The target is the translationally-controlled tumor protein homolog of the parasite Theileria parva. The binder, a nanobody, sits on a site made mostly of loops, where exposed hydrophobic side chains lie among acidic ones.

Target sequence: MKVYKDLYSNDEVCSDAYDHHDPFDNADLSSVAFEVKTSKVPKGEEDYGIGYNDEEGADQMNVDPNVEMVVDVVDKFGLQSLSLTKKDYSSYIRKYIQRLVATLQEKNPERVEPFKTTVSDFVKHVLANFEDFEFYVGESLDYEAGLVYAYYKGEEVSPRLVFLKDGLVEERY

Starting nanobody: ELQLVESGGGLVQAGGSLTVSCAASGRTFSNFNMGWSRQAPGKERELVAGITYKGIEAYADSVKGRFTISRDNAKNTLYLQMNSLKPEDTAMYYCAAVEYTESGKMSDAEFQYWGQGTQVTVSG

Co-folded model of the target and the binder:
């Protein structure tokens, strides 16, 4: 089992228990990012009550109002919501990419040019669709570390989460 | 030395609203990342909202959409607007601060200055 930690904060933000998809259904961006489909699940220690096991609740997208529902990845890894304006994000991402490039130049210099080319397209996509995104950070609230990018695909009721690969470190148990 | 004093706590009915304030003195707090942490009886203290020295807001998932953190650097004052209050929000609310340096972290472990707290009690 692999856990993905933020390179700079050391927060655990995802694991290989969640299948990776092409970010935004765009295979061209897969070299810099992966996407995870989340689910709404009952909150941990709290009793589910009579929620999803009830056959009367099988109608469509009925949510049992007595059950607290959370986004599985957000709850599992203690991800924290971060409110950013477009200006805030633009300032943040320029610094963050410069920091990643510096790290790559030291550790894996041949990765630098492919990273810079593709991540530019990733950032353009986020900026062009900025109002569709919500942002999270890891449990330590390090607002200068990597973001988790959230958006809703189609009519899905739980967000897709997108992670920049070069800002993550894999750690095996 | 930065000193922090909270005010505005009280008793409120479930579903109600309340604003708590934190006055900072001794230093300008404009270079500080600020936060509100709360501690309910028998529980560990938890950060519920943070705001960076540049005004970027962060929220625990449990209060997202209900609480709003803000700062007024001219008045050296931090605010927490709490709406749709629940009995589970009952706690002592602490103002906290850390001077921005090399890390952007705003967790309880990083805060250097703490107020004495203001009690918020949600009944019903």
């Amino acid at each position: 089992m692999k856990v993905y930690k933020d390179l700079y904060s050391n927060d655990e933000v995802c694991s290989d228990a969640y299948d990776h998809h092409d970010p935004f259904d765009n295979a061209d961006l897969s070299s810099v990012a992966f996407e995870v489909k989340t689910s709404k699940v009952p909150k941990g220690e709290e009793d589910y009550g009579i929620g999803y096991n009830d056959e009367e609740g099988a109608d469509q997208m009925n949510v049992d109002p007595n059950v607290e529902m959370v986004v599985d990845v957000v709850d599992k890894f203690g991800l924290q919501s971060l409110s950013l304006t477009k200006k805030d994000y633009s300032s943040y991402i320029r610094k963050y990419i410069q920091r990643l490039v510096a790290t790559l130049q030291e550790k894996n210099p041949e990765r630098v040019e492919p990273f810079k080319t593709t991540v530019s397209d990733f950032v353009k996509h986020v900026l062009a669709n900025f109002e569709d995104f919500e942002f999270y950070v890891g449990e330590s609230l390090d607002y200068e570390a990597g973001l988790v990018y959230a958006y809703y695909k189609g009519e899905e009721v739980s967000p897709r989460l997108v992670f920049l690969k070069d800002g993550l470190v894999e750690e095996r148990y | 030395e930065l000193q922090l004093v909270e005010s505005g706590g009280g008793l409120v009915q479930a579903g109600g609203s309340l604003t708590v304030s934190c006055a900072a003195s001794g230093r300008t707090f404009s270079n500080f990342n600020m936060g509100w942490s709360r501690q309910a009886p028998g529980k560990e203290r938890e950060l519920v909202a943070g705001i960076t020295y540049k005004g970027i807001e962060a929220y625990a998932d449990s209060v997202k959409g209900r609480f709003t953190i803000s700062r007024d650097n001219a008045k050296n004052t931090l605010y927490l607007q709490m709406n749709s209050l629940k009995p589970e929000d009952t706690a002592m609310y602490y103002c906290a601060a850390v001077e921005y340096t090399e890390s952007g972290k705003m967790s309880d472990a990083e805060f250097q200055y703490w107020g004495q707290g203001t009690q918020v009690t949600v009944s019903g």

All structures and binding outcomes here are computed predictions, and none has been measured. Numbering runs sequentially along each chain, without an antibody scheme.

At the start, the nanobody's CDR2 pairs its backbone with target S81 and S83, while CDR3 lies along the target loop from S140 to E144. Each variant is made from the working design, the best so far, and compared with it.

## Positions 56, 103 and 106

What does I56L/S103K/M106W do? Computed binding goes down sharply, and the nanobody has no reliable placement. Beforehand, I56 in CDR2 rests on target L82, L84 and D88. In CDR3, M106 rests on target L141, and S103 grazes target D142 and E144. Tryptophan may be too bulky, or leucine the wrong shape, but no single mutation can be blamed. All three are dropped.

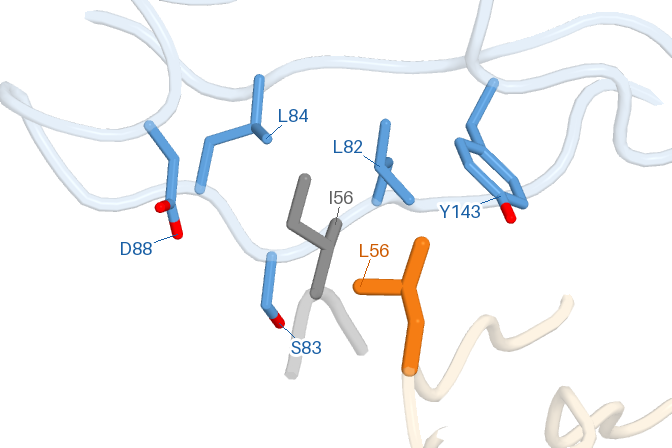
I56L beside target L82, S83, L84, D88 and Y143, with the old side chain gray, the new one orange and target residues blue. Each close-up shows one of several predicted models, with close polar atoms joined by dashes; the discussion ignores those that don't recur across predictions.

## Position 104

How does G104F in CDR3 fare? It brings a predicted gain and enters the working design. Glycine only brushes target L141 to E144, whereas phenylalanine lies against Y143 and E144 and forms a backbone hydrogen bond with Y143.

Binder N33 also gains packing and a hydrogen bond with target Y143, and binder M106 pairs its backbone with target L141, although binder Y100 lets go of target E144. Replacing a flexible glycine may help settle the whole loop, so the benefit need not come from the ring itself.

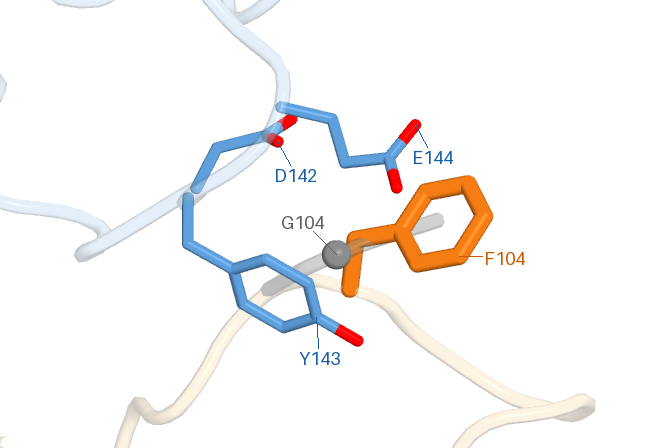
G104F with target D142, Y143 and E144.

## Position 106

What follows from M106L alone? The predicted loss is large, with no dependable bound arrangement, so methionine stays. M106 meets target L141 through both side chain and backbone. Leucine is also hydrophobic, but it is branched and less flexible, and may fit poorly in this version of CDR3.

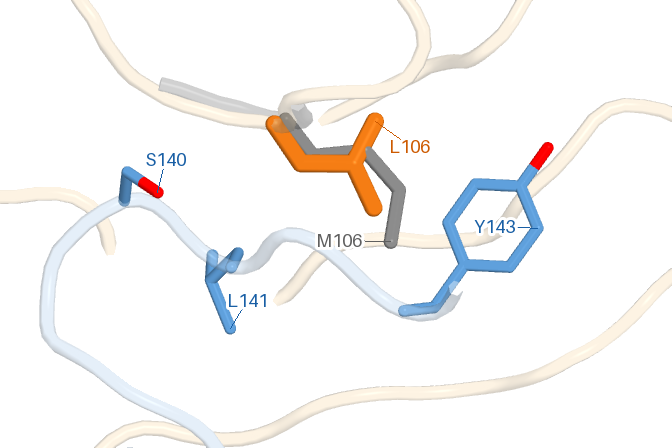
M106L near target S140, L141 and Y143.

## Positions 34, 100 and 112

Where does M34L/Y100S/Q112D lead? Computed binding goes far down, the placement becomes uncertain, and the variant is discarded. In the working design, M34 in CDR1 and Q112 in CDR3 make no lasting target contact, and Y100 only skims target Y143. These contacts do not explain the loss, though the tyrosine might support the shape of CDR3.

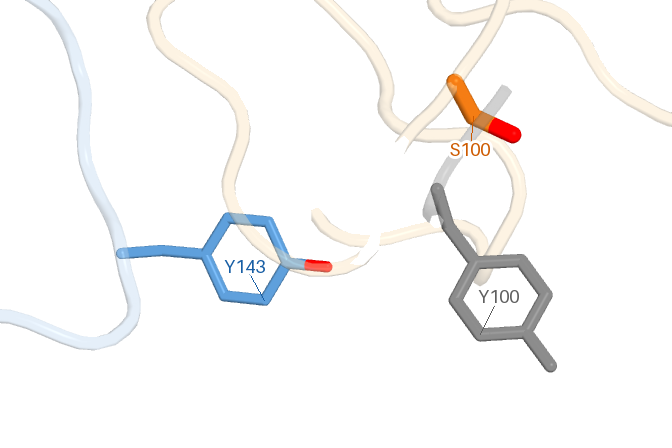
Y100S beside target Y143.

## Positions 57, 104 and 106

What happens with E57K/F104S/M106L? Computed binding goes up, and all three mutations are kept. Binder S104 retains the packing and backbone bond that phenylalanine made and adds a hydrogen bond to target D142. Binder L106 keeps both contacts with target L141 and also reaches Y143. In CDR2, K57 preserves the backbone bond to target S83, and its charge may suit the acidic target. Binder K105 loses its hold on target S9.

M106L, so costly alone, is accommodated here. Perhaps the smaller residue at 104 lets the loop adjust around leucine, but the variant does not separate the contributions.

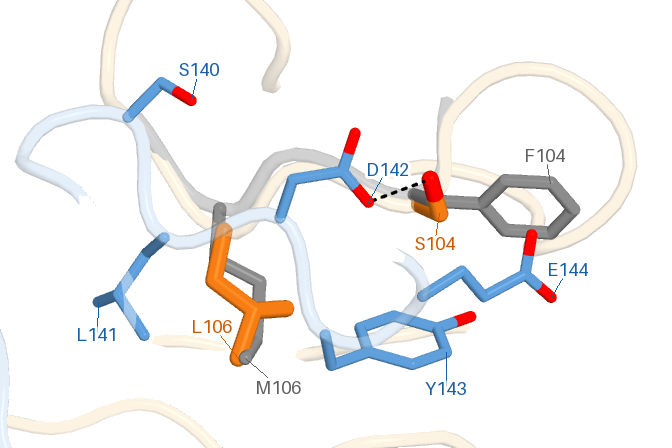
F104S and M106L along target S140 to E144.

## Positions 32, 103 and 107

Does F32Y/S103T/S107G change anything? Computed binding stays about level, and the working design stands. CDR1 position 32 has no stable target contact with either ring, and position 103 grazes target Y143 before and after. Glycine at 107 brushes target L141 as well as S140. These positions seem peripheral enough to tolerate modest changes.

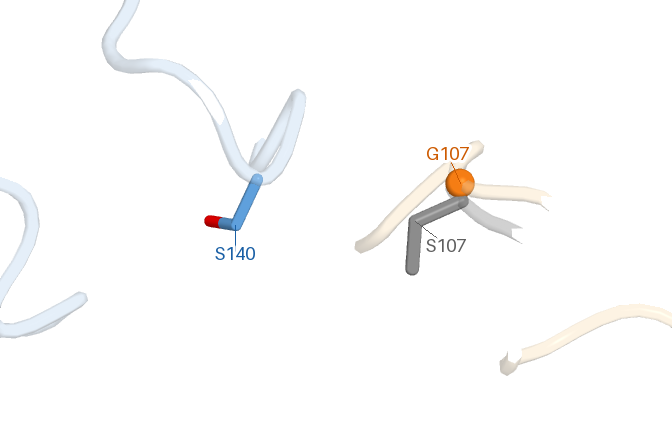
S107G next to target S140.

## Positions 34, 52 and 54

What is the effect of M34L/T52A/K54T? The result is a predicted gain, and this becomes the working design. In CDR2, K54 sits near target K95, pairing two positive charges. Threonine removes that pairing and lightly touches target D88. Binder A52 still rests on target Y143, and neighboring Y53 now joins it. Position 34 still makes no steady contact. Relief of repulsion and a closer fit around Y143 are both plausible causes, though neither is isolated.

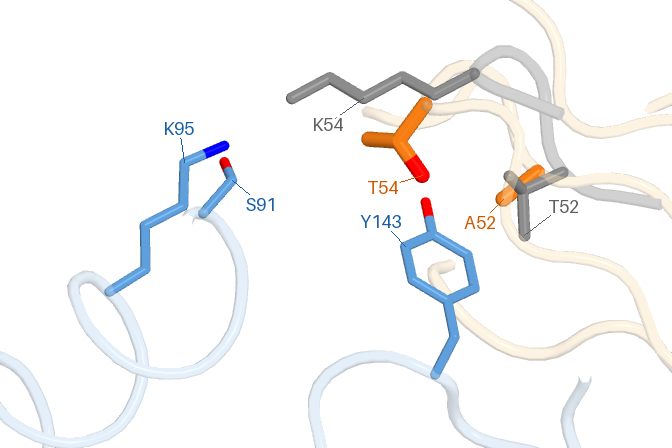
T52A and K54T with target S91, K95 and Y143.

## Position 58

How does A58M in CDR2 compare? There is no clear predicted gain or loss, so alanine remains. Both side chains lean on target L141, but with methionine present, binder L106 stops doing so. The longer side chain appears to trade one hydrophobic contact for another.

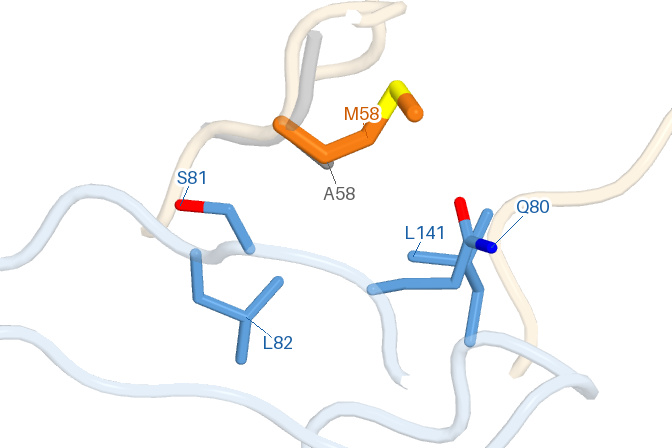
A58M among target Q80, S81, L82 and L141.

## Positions 52, 57 and 107

What comes of A52S/K57T/S107K? Computed binding hardly moves, and the mutations are not kept. Binder S52 still meets target Y143, and T57 keeps the backbone bond to target S83. Where serine made only a glancing contact, K107 lies against target S140 and L141 and hydrogen-bonds to the backbone of E139. Binder I56 also reaches target Y143. The added contacts may be worth little, or may be offset by a cost at 52 or 57.

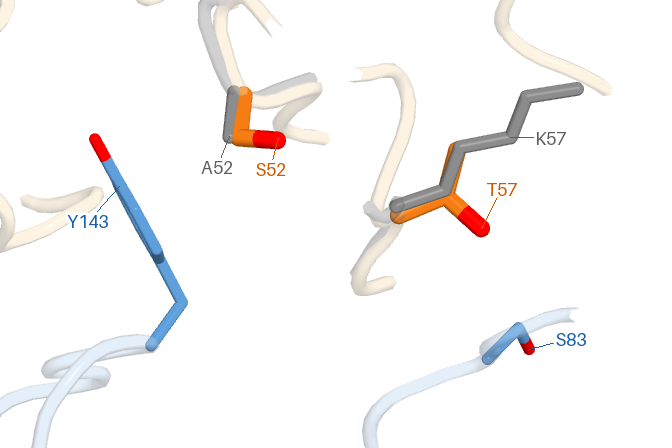
K57T and A52S with target S83 and Y143.

## Positions 32, 57 and 103

And the combination F32Y/K57T/S103T? It gives a predicted loss and is set aside. The mutated positions keep their contact patterns, while binder Y59 gains a backbone bond with target S81 and framework K64 a salt bridge with target E134, so contacts do not account for the result.

F32Y and S103T were tolerated alongside S107G, which casts suspicion on losing the charge at 57. The earlier K57T variant added a lysine at 107, which may have compensated.

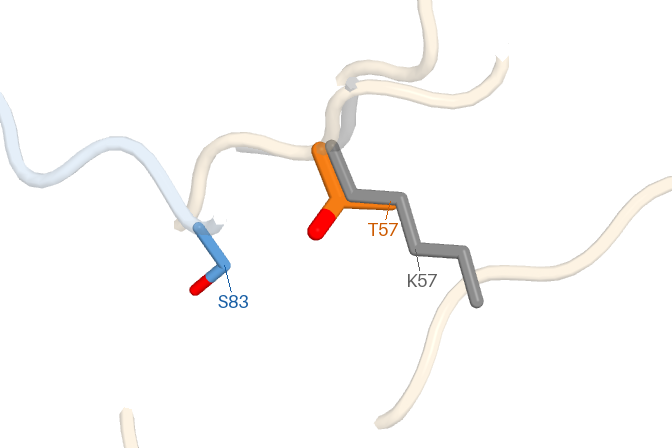
K57T beside target S83.

## Position 105

What does K105R do in CDR3? Computed binding is essentially unchanged, and lysine stays. Arginine keeps lysine's packing against target S140 and D142, and adds a salt bridge to D142 and hydrogen bonds to S140 and the S9 backbone. Such polar bonds compete with water and restrain a flexible side chain, which may cancel their benefit.

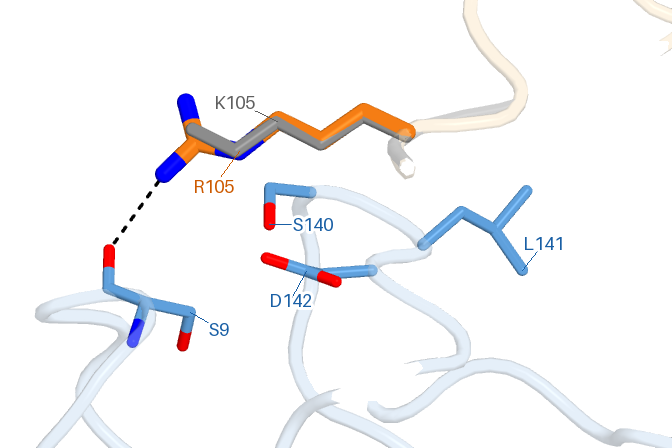
K105R with target S9, S140, L141 and D142.

## Positions 33, 54 and 104

How does N33M/T54H/S104K turn out? A large predicted loss leaves no trustworthy pose, and the working design is retained. The variant removes the side chains of N33 and S104, residues that hydrogen-bond to target Y143 and D142, while T54 has only a light touch on target D88 to lose. Position 104 has accepted phenylalanine before, so bulk alone is a doubtful explanation. Losing the polar amide at 33 may matter, but the effects cannot be separated.

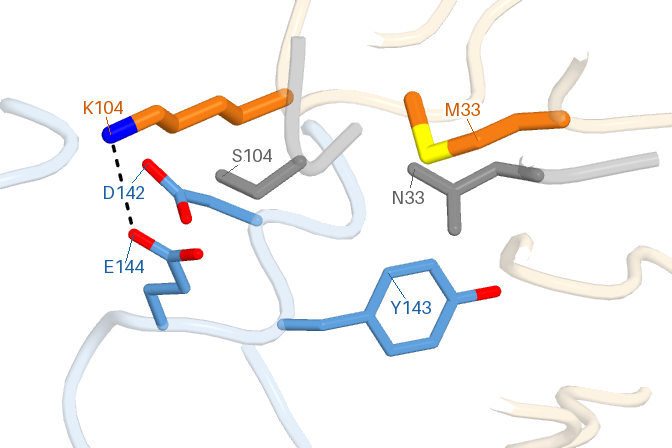
S104K and N33M near target D142, Y143 and E144.

## Position 103

What about S103T on its own? Computed binding holds about steady, and serine is kept. Either residue just skims target Y143, consistent with a spot at the rim of the interface. Binder Y59 gains packing with target S83, and binder K64 a salt bridge with target E134, without evident benefit.

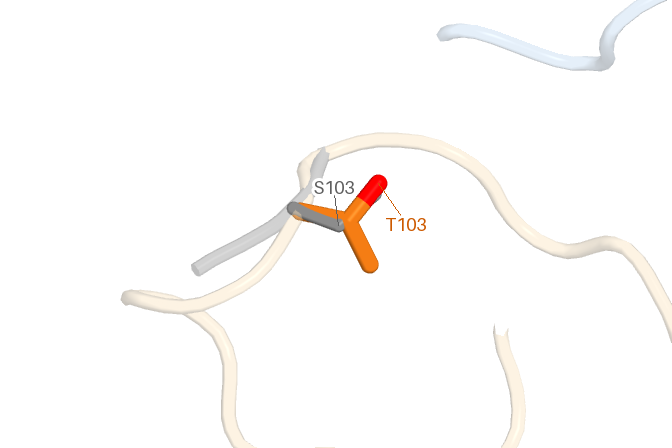
S103T, with no target residue close enough to be drawn.

## Position 33

What does N33E do in CDR1? Computed binding goes down steeply, so asparagine remains. Glutamate still touches and hydrogen-bonds to target Y143, but other contacts shift. Binder Y53 leaves target Y143, I56 leaves target L82, and S104 loses its bond to target D142. Framework D61 comes near the like-charged target E68. New contacts from binder L47 to target L141 and binder Y59 to target S81 do not compensate. A negative charge near the acidic target loop plausibly pushes the interface out of position.

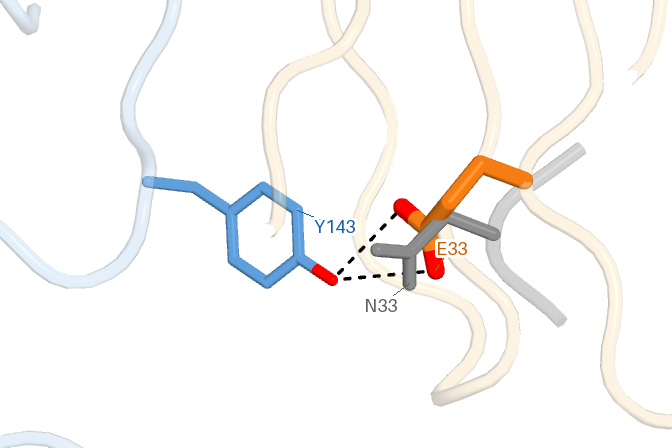
N33E beside target Y143.

## The resulting design

The best design carries M34L/T52A/K54T/E57K/G104S/M106L. It shows a large predicted gain over the start, and its interface is modelled with confidence.

Final nanobody: ELQLVESGGGLVQAGGSLTVSCAASGRTFSNFNLGWSRQAPGKERELVAGIAYTGIKAYADSVKGRFTISRDNAKNTLYLQMNSLKPEDTAMYYCAAVEYTESSKLSDAEFQYWGQGTQVTVSG

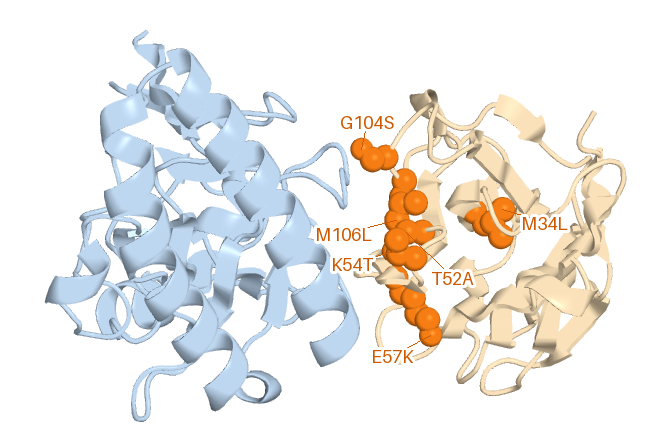
The whole final complex, with the target pale blue, the binder pale orange and side chains that differ from the start as orange spheres.

## What this target wants

The predictions favor a binder that surrounds target Y143 and covers L141. Around Y143, that means a neutral amide at binder position 33, a small residue at 52 and tyrosine at 53. In CDR3, S104 and L106 pair their backbones with the target loop, the serine bonding to D142 and the leucine covering both L141 and Y143. Alanine suffices at 58, and either lysine or arginine serves at 105.

Along the other target stretch, hydrophobic binder I56 rests on L82, L84 and D88, binder K57 pairs with the S83 backbone, and binder K64 bonds to S81. A positive residue at 57 and a neutral one at 54 appear preferable, although both arrived with other mutations.

The predictions argue against an acid at 33, leucine at 106 in a design that keeps F104 and E57, and probably a positive charge facing target K95. Tryptophan at 106, lysine at 104 and serine at 100 deserve caution, since each belongs to a combination with a large predicted loss. Extra contacts at the rim do not by themselves promise that computed binding will go up.